A glutamate on a helix is the landmark of this site on the target, a PAN domain-containing protein. Alanines and another glutamate share the helix, and a neighbouring loop presents an aspartate beside two hydrophobic residues. The binder is a 123-residue nanobody.

Target sequence: MRRLFHGTWLAAGMAVFAVQAGAEEQHCRFYPKAGLIASAYDIVGAEACKAACVETEGCAAWSYTPHNFRPETGPGWCRLMAAVDEEVDDDRDYCGRL

Starting nanobody: QVQLVESGGALVQPGGSLRLSCAASGFTSRIIEMRWYRQAPGKEREWVAGIIRKTDNTSYEDSVKGRFTISRDDARNTVYLQMNSLKPEDTAVYYCAALTVSVYPFGRLETYWGQGTQVTVSS

Backbone model:
């Protein structure tokens, strides 16, 4: 029962015109129901991880962990999945559904 | 698989301009994003710019914003890096990279690399 406070509350409070284009920057982490469709550790930025999900057949959700020291320009961890088992709050990671 | 061939590296004076090209061949429909990286002597390879194939959304490392422009020509499967106002600190081997997707057998996001092209900015 974790539906009332993820993403919607934060996005509603801080939404600006420029932010709603492309990727809503939602801090969350997804865990897959049946394992990952694909993953990589050299993806730069959450938008590239989302784009990878869009291009990957069967991908319905993505989860991205930025580089610890260079979150916007460093290589990060992109995980693509067909189904989400668990969504958790995370102050570093980004995730989204297609 | 994807093969990438960079060209256009040269010796140029500070303040000059140079255009790099990266021609892609093979399974180019699998390319999600094209990127430029660079590696100066004794330094780690660093990301410079990227362009997402389907949206043409671009992104840049801070030190090159306003000076470098990434673009692509879909008909030629080629990505470009226009480099203006070049500085000695831009001296590096420049690498083209392609992020690709494969879902078989265990979903694989894979990055292919070119051999690099040398850019030298010196009086």
């Amino acid at each position: 029962m974790r539906r009332l406070f993820h993403g919607t509350w934060l996005a509603a409070g801080m939404a600006v015109f420029a932010v709603q284009a492309g990727a809503e920057e939602q801090h969350c982490r997804f865990y897959p129901k049946a394992g990952l469709i694909a993953s990589a550790y050299d993806i730069v930025g959450a938008e590239a991880c989302k784009a990878a999900c869009v291009e990957t057949e069967g991908c319905a959700a993505w989860s991205y962990t930025p580089h610890n020291f260079r979150p916007e320009t460093g290589p990060g961890w992109c995980r693509l999945m067909a189904a989400v088992d668990e969504e958790v709050d995370d102050d570093r990671d980004y995730c989204g559904r297609l | 698989q994807v093969q990438l061939v960079e060209s256009g590296g040269a010796l140029v004076q500070p303040g000059g301009s140079l255009r790099l090209s990266c021609a892609a061949s093979g399974f180019t429909s699998r390319i999600i994003e094209m990127r430029w990286y660079r590696q100066a002597p004794g330094k780690e390879r660093e990301w410079v710019a990227g362009i997402i194939r389907k949206t043409d959304n671009t992104s840049y490392e801070d030190s090159v914003k306003g000076r470098f422009t990434i673009s692509r020509d879909d008909a030629r499967n080629t990505v470009y890096l226009q480099m203006n106002s070049l500085k000695p600190e831009d001296t590096a081997v420049y690498y083209c990279a392609a992020l690709t997707v494969s879902v078989y057998p265990f979903g694989r996001l894979e990055t292919y690399w070119g051999q690099g092209t040398q850019v030298t900015v010196s009086s």

Every structure and outcome here is computed, with none measured in an experiment. Numbering is sequential along each chain and follows no antibody scheme. Each mutant is made from, and compared with, the running best, initially the starting nanobody.

## Mutant 1

In the binder, CDR2's Ile52 rests against target Glu47 and Ala51, while CDR3's Thr111 hydrogen-bonds to target Asp42. Does I52Y with T111N reduce binding?

Result: Yes, predicted binding falls sharply, and no reliable pose emerges. Tyrosine may crowd the helix, but either mutation could be responsible.

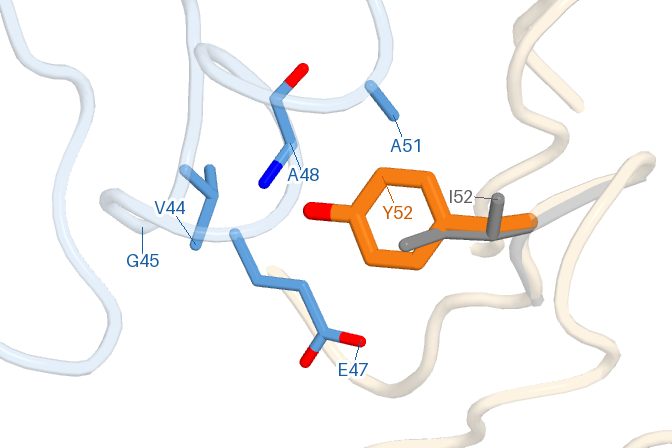
I52Y on the earlier pose near target Glu47, Ala48 and Ala51, with the old side chain gray, the new orange and target residues blue. Each close-up shows one of several predicted models, with close polar atoms joined by dashes; only those that persist from model to model count as bonds in the text.

## Mutant 2

Arg35 in CDR1 hydrogen-bonds to the backbone of target Asp42. How would you describe the impact of R35W?

Result: Strongly negative, by prediction. The binder's placement becomes uncertain, perhaps because a rigid indole cannot fit where a flexible, positive side chain approaches the loop.

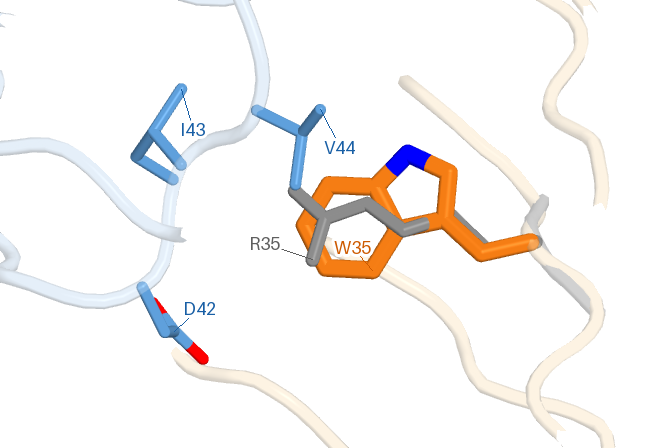
R35W on the earlier pose, beside target Asp42, Ile43 and Val44.

## Mutant 3

Arg108 in CDR3 has no consistent target contact. How would you rate R108N?

Result: Very harmful, most likely, with no dependable pose predicted. The contacts do not explain this, though losing positive charge near an acidic site may matter.

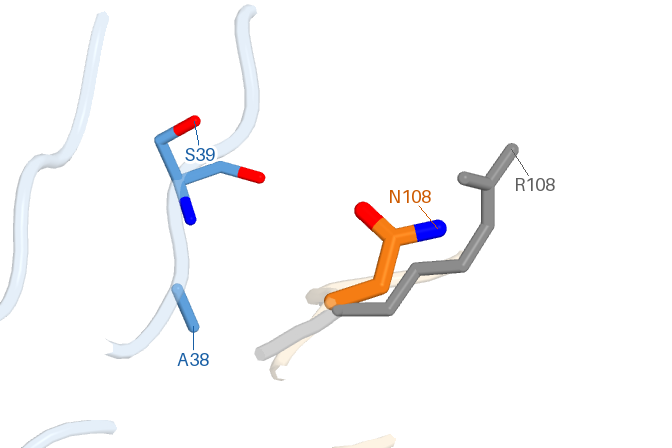
R108N on the earlier pose, near target Ala38 and Ser39.

## Mutant 4

The binder's Arg35 hydrogen-bonds to target Asp42's backbone, and Asn57 in CDR2 to target Glu47. Does R35K with N57S reduce binding?

Result: No, predicted binding increases, and this becomes the running best. Lys35 only grazes Asp42, while Ser57 keeps the bond to Glu47. Smaller side chains of similar chemistry may fit more easily, but neither mutation can be credited alone.

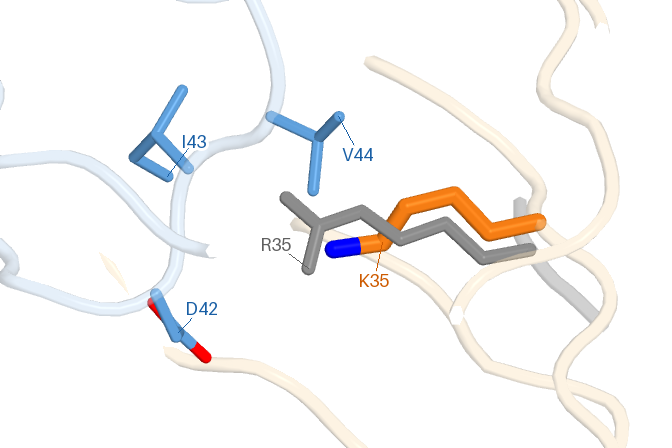
R35K beside target Asp42, Ile43 and Val44.

## Mutant 5

Phe106 in CDR3 just brushes target Ile37. What is the impact of F106P?

Result: Negligible, by prediction, so the running best keeps Phe106. Proline makes no lasting contact, suggesting that the aromatic ring contributes little.

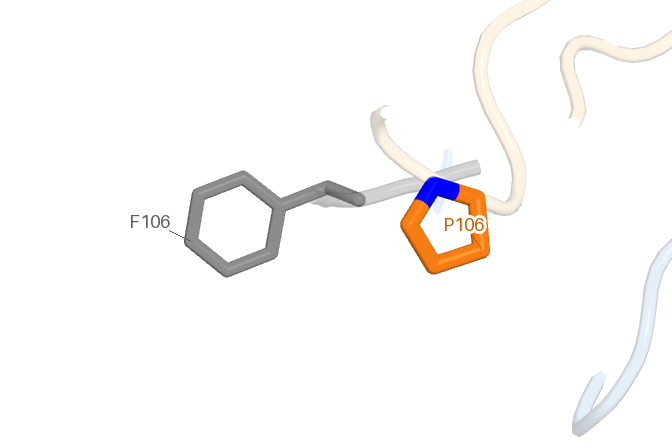
F106P, with the old binder laid onto the new pose and no target residue close enough to draw.

## Mutant 6

In CDR3, Leu99 lies against target Ile43, and Leu109 against target Ala38, Ser39, Ala40, Ala52 and Leu80. How would you rate L99S with L109V?

Result: Very harmful, most likely. No convincing complex is predicted. Both mutations shorten hydrophobic side chains and probably leave nonpolar surface uncovered, though their effects cannot be separated.

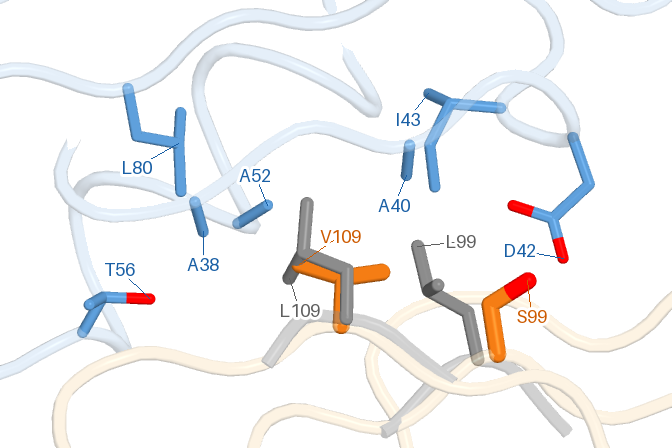
L99S and L109V near target Ala38, Ala40, Ile43, Ala52 and Leu80.

## Mutant 7

In the running best, Arg108 lightly touches target Ala38. Does R108Y reduce binding?

Result: Yes, modelled binding weakens. Tyrosine grazes Ala38 too, but the binder's Leu109 loses contact with target Ser39. That shift, or the missing positive charge, may account for the decline.

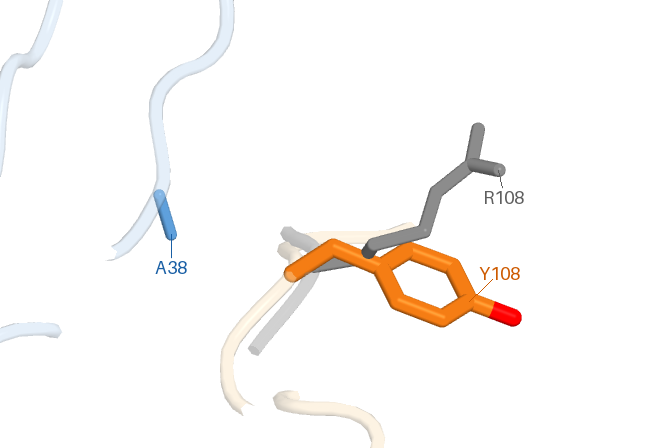
R108Y beside target Ala38.

## Mutant 8

The binder's Ser57 hydrogen-bonds to target Glu47. How would you describe the impact of S57R?

Result: Negative, by prediction, even though arginine lies against Glu47 and forms a salt bridge with it. Confining a long, flexible side chain may cost more than the charge pair returns.

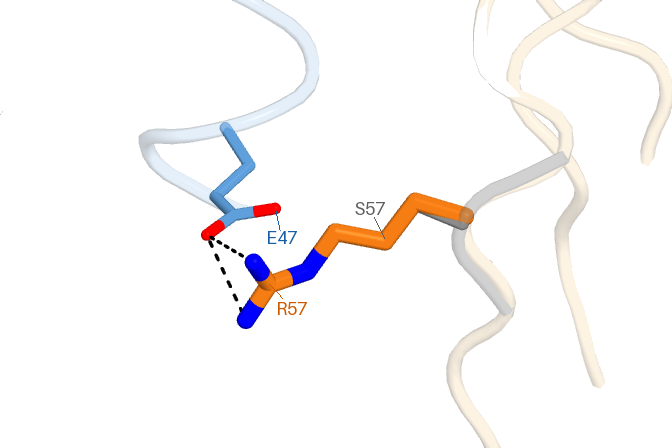
S57R beside target Glu47.

## Mutant 9

Lys54 in CDR2 rests on target Glu55 in a salt bridge, while the binder's Arg108 skims target Ala38. How would you rate K54E with R108Y?

Result: Very harmful, most likely, and the predicted placement is unreliable. R108Y alone costs less, so K54E appears to add damage, plausibly by repelling Glu55.

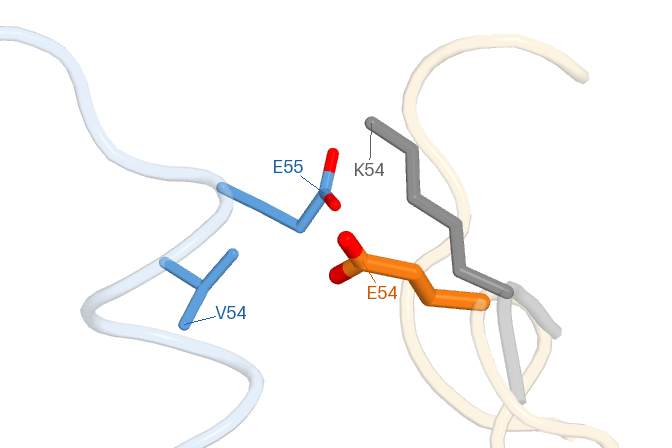
K54E on the earlier pose, near target Val54 and Glu55.

## Mutant 10

The binder's Lys54 pairs with target Glu55, and its Leu99 meets target Ile43. Does K54Q with L99F reduce binding?

Result: Yes, expected binding drops steeply, leaving no trustworthy pose. Glutamine cannot form the salt bridge and phenylalanine may be too bulky; either or both could be the cause.

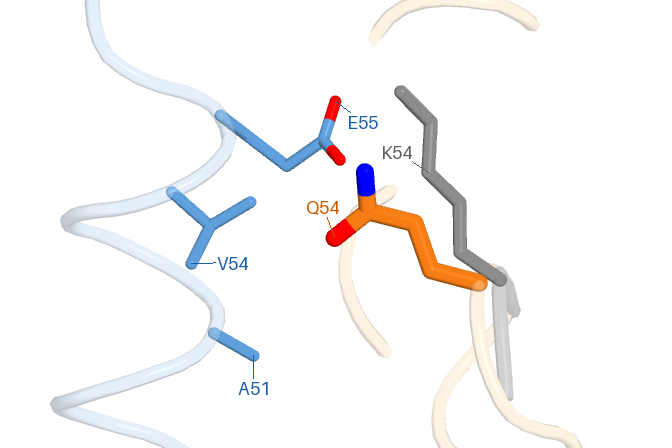
K54Q on the earlier pose, near target Ala51, Val54 and Glu55.

## Mutant 11

The binder's Thr111 hydrogen-bonds to target Asp42. What is the impact of T111Y?

Result: Strongly negative, with no well-defined complex predicted. Tyrosine retains a hydroxyl, but probably holds it too far out to make the same bond.

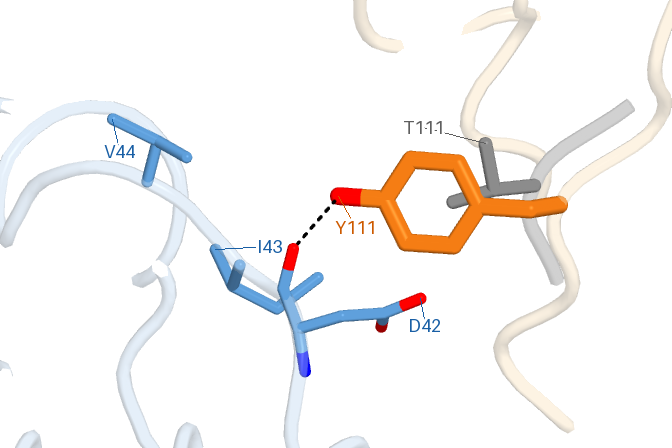
T111Y beside target Asp42, Ile43 and Val44.

## Mutant 12

The binder's Ile52 sits against target Glu47 and Ala51. How would you rate I52L?

Result: Harmful, by prediction. Leucine keeps both contacts and adds target Ala48, so lost contact is no explanation. Isoleucine's branching close to the backbone may suit this spot better.

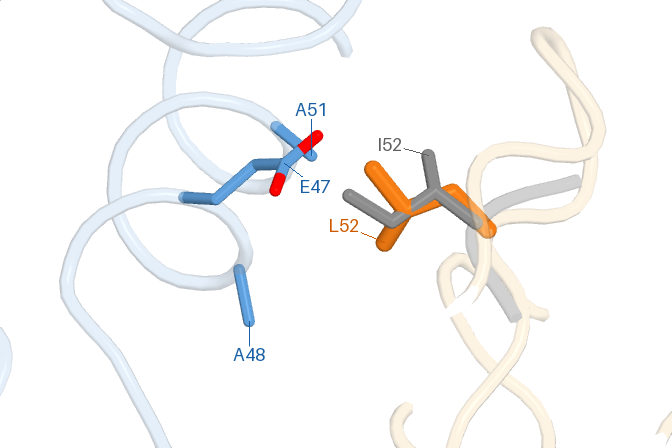
I52L against target Glu47, Ala48 and Ala51.

## Mutant 13

The binder's Thr111 has target Asp42 as its hydrogen-bond partner. Does T111H reduce binding?

Result: No, predicted binding holds, and the running best keeps threonine. Histidine both hydrogen-bonds to Asp42 and rests against it, suggesting that a compact polar ring can fill the same role.

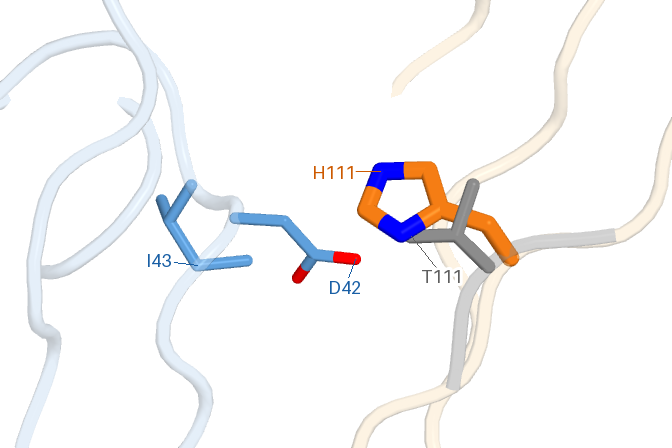
T111H beside target Asp42 and Ile43.

## Mutant 14

Val101 in CDR3 nestles against target Glu55 and Thr56, at the helix's end. How would you describe the impact of V101N?

Result: Negative, by prediction. Asparagine trades that packing for a hydrogen bond to the Glu55 backbone, which probably fails to repay the cost of stripping water from its amide.

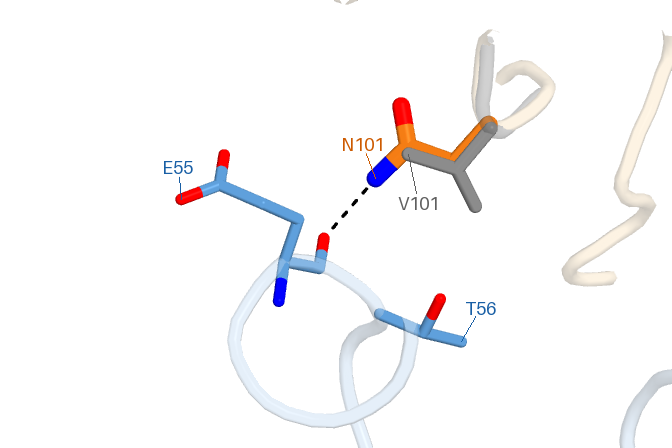
V101N beside target Glu55 and Thr56.

## Mutant 15

Glu33 in CDR1 makes glancing contact with target Ala48. How would you rate E33D?

Result: Beneficial, by prediction, and it joins the running best. Aspartate still only grazes Ala48. Elsewhere, binder Arg30 gains contact with target Glu55, while binder Glu61 and Leu109 part from target Thr73 and Ala52, respectively. The shorter acid may let the nanobody settle differently against the acidic helix.

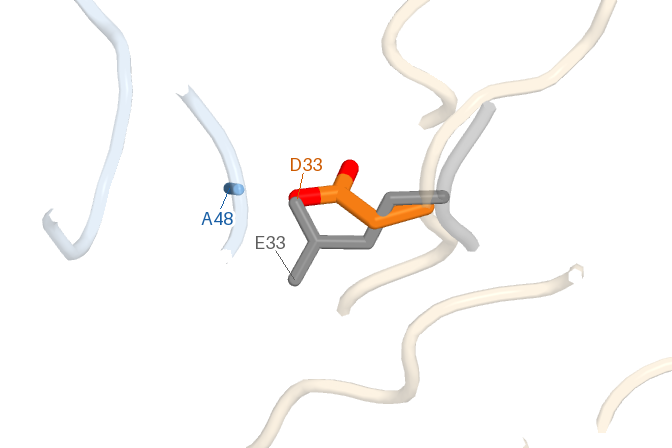
E33D beside target Ala48.

## Mutant 16

With Asp33 now in the binder, its Phe106 still brushes target Ile37. Does F106P reduce binding in this setting?

Result: No, computed binding increases, making this the running best. Pro106 just reaches target Glu57. Binder Lys35 gains contact with target Val44, while binder Leu109 loses target Ser39 and Leu80. Proline may reshape CDR3, and since the same mutation is neutral in mutant 5, its benefit seems to depend on E33D.

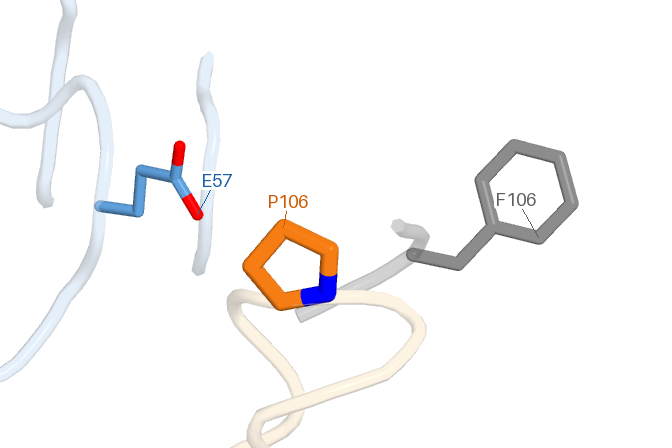
F106P near target Glu57, with the old binder laid onto the new pose.

## Mutant 17

The binder's Thr111 still hydrogen-bonds to target Asp42. What is the impact of T111K?

Result: Strongly negative, by prediction. Lysine lies against Asp42 and forms a salt bridge, so the contacts leave the loss unexplained. Like tyrosine, it may be too long for a place that accepts threonine or histidine.

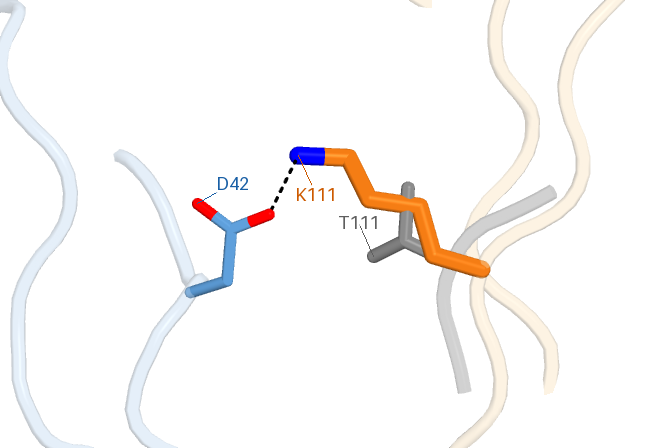
T111K beside target Asp42.

## What this target wants

The overall best is mutant 16, which carries E33D, R35K, N57S and F106P. It is predicted to bind far better than the start, through a confidently modelled interface.

Final nanobody: QVQLVESGGALVQPGGSLRLSCAASGFTSRIIDMKWYRQAPGKEREWVAGIIRKTDSTSYEDSVKGRFTISRDDARNTVYLQMNSLKPEDTAVYYCAALTVSVYPPGRLETYWGQGTQVTVSS

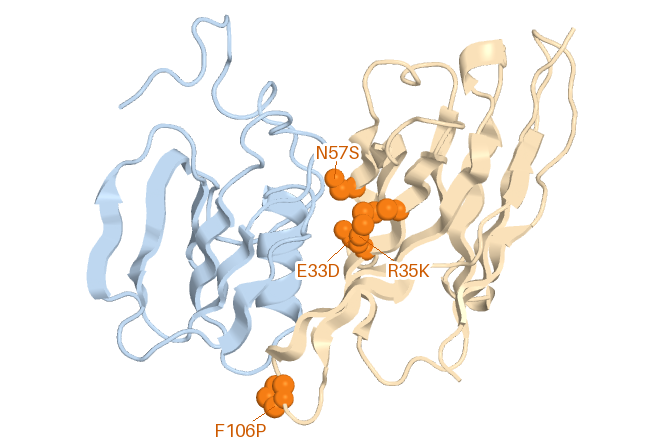
The final complex, with the target pale blue, the binder pale orange and side chains that differ from the start as orange spheres.

The predictions favor positive charge around target Glu55. The binder's Arg53 and Lys54 form salt bridges with it, and its Arg30 hydrogen-bonds to the backbone. Two other target acids appear to prefer compact hydrogen-bond partners: binder Ser57 for Glu47, and threonine or histidine at binder position 111 for Asp42.

Hydrophobic side chains carry much of the rest. The binder's Ile32 and Ile52 cover the helix, and its Val101 the helix's end. Binder Leu99 meets target Ile43, binder Leu109 covers target Ala38 and Ala40, and framework Trp47 lies on target Val44 and Thr73. Of these, Ile32 and Trp47 are never varied, and the leucines change only alongside another mutation.

Elsewhere in the binder, the predictions favor keeping Arg108 and combining Lys35 with Ser57 and Asp33 with Pro106. They disfavor tryptophan at 35, leucine at 52, an acid at 54, asparagine at 101 and tyrosine at 111. They also disfavor arginine at 57 and lysine at 111, where a new salt bridge comes with weaker predicted binding.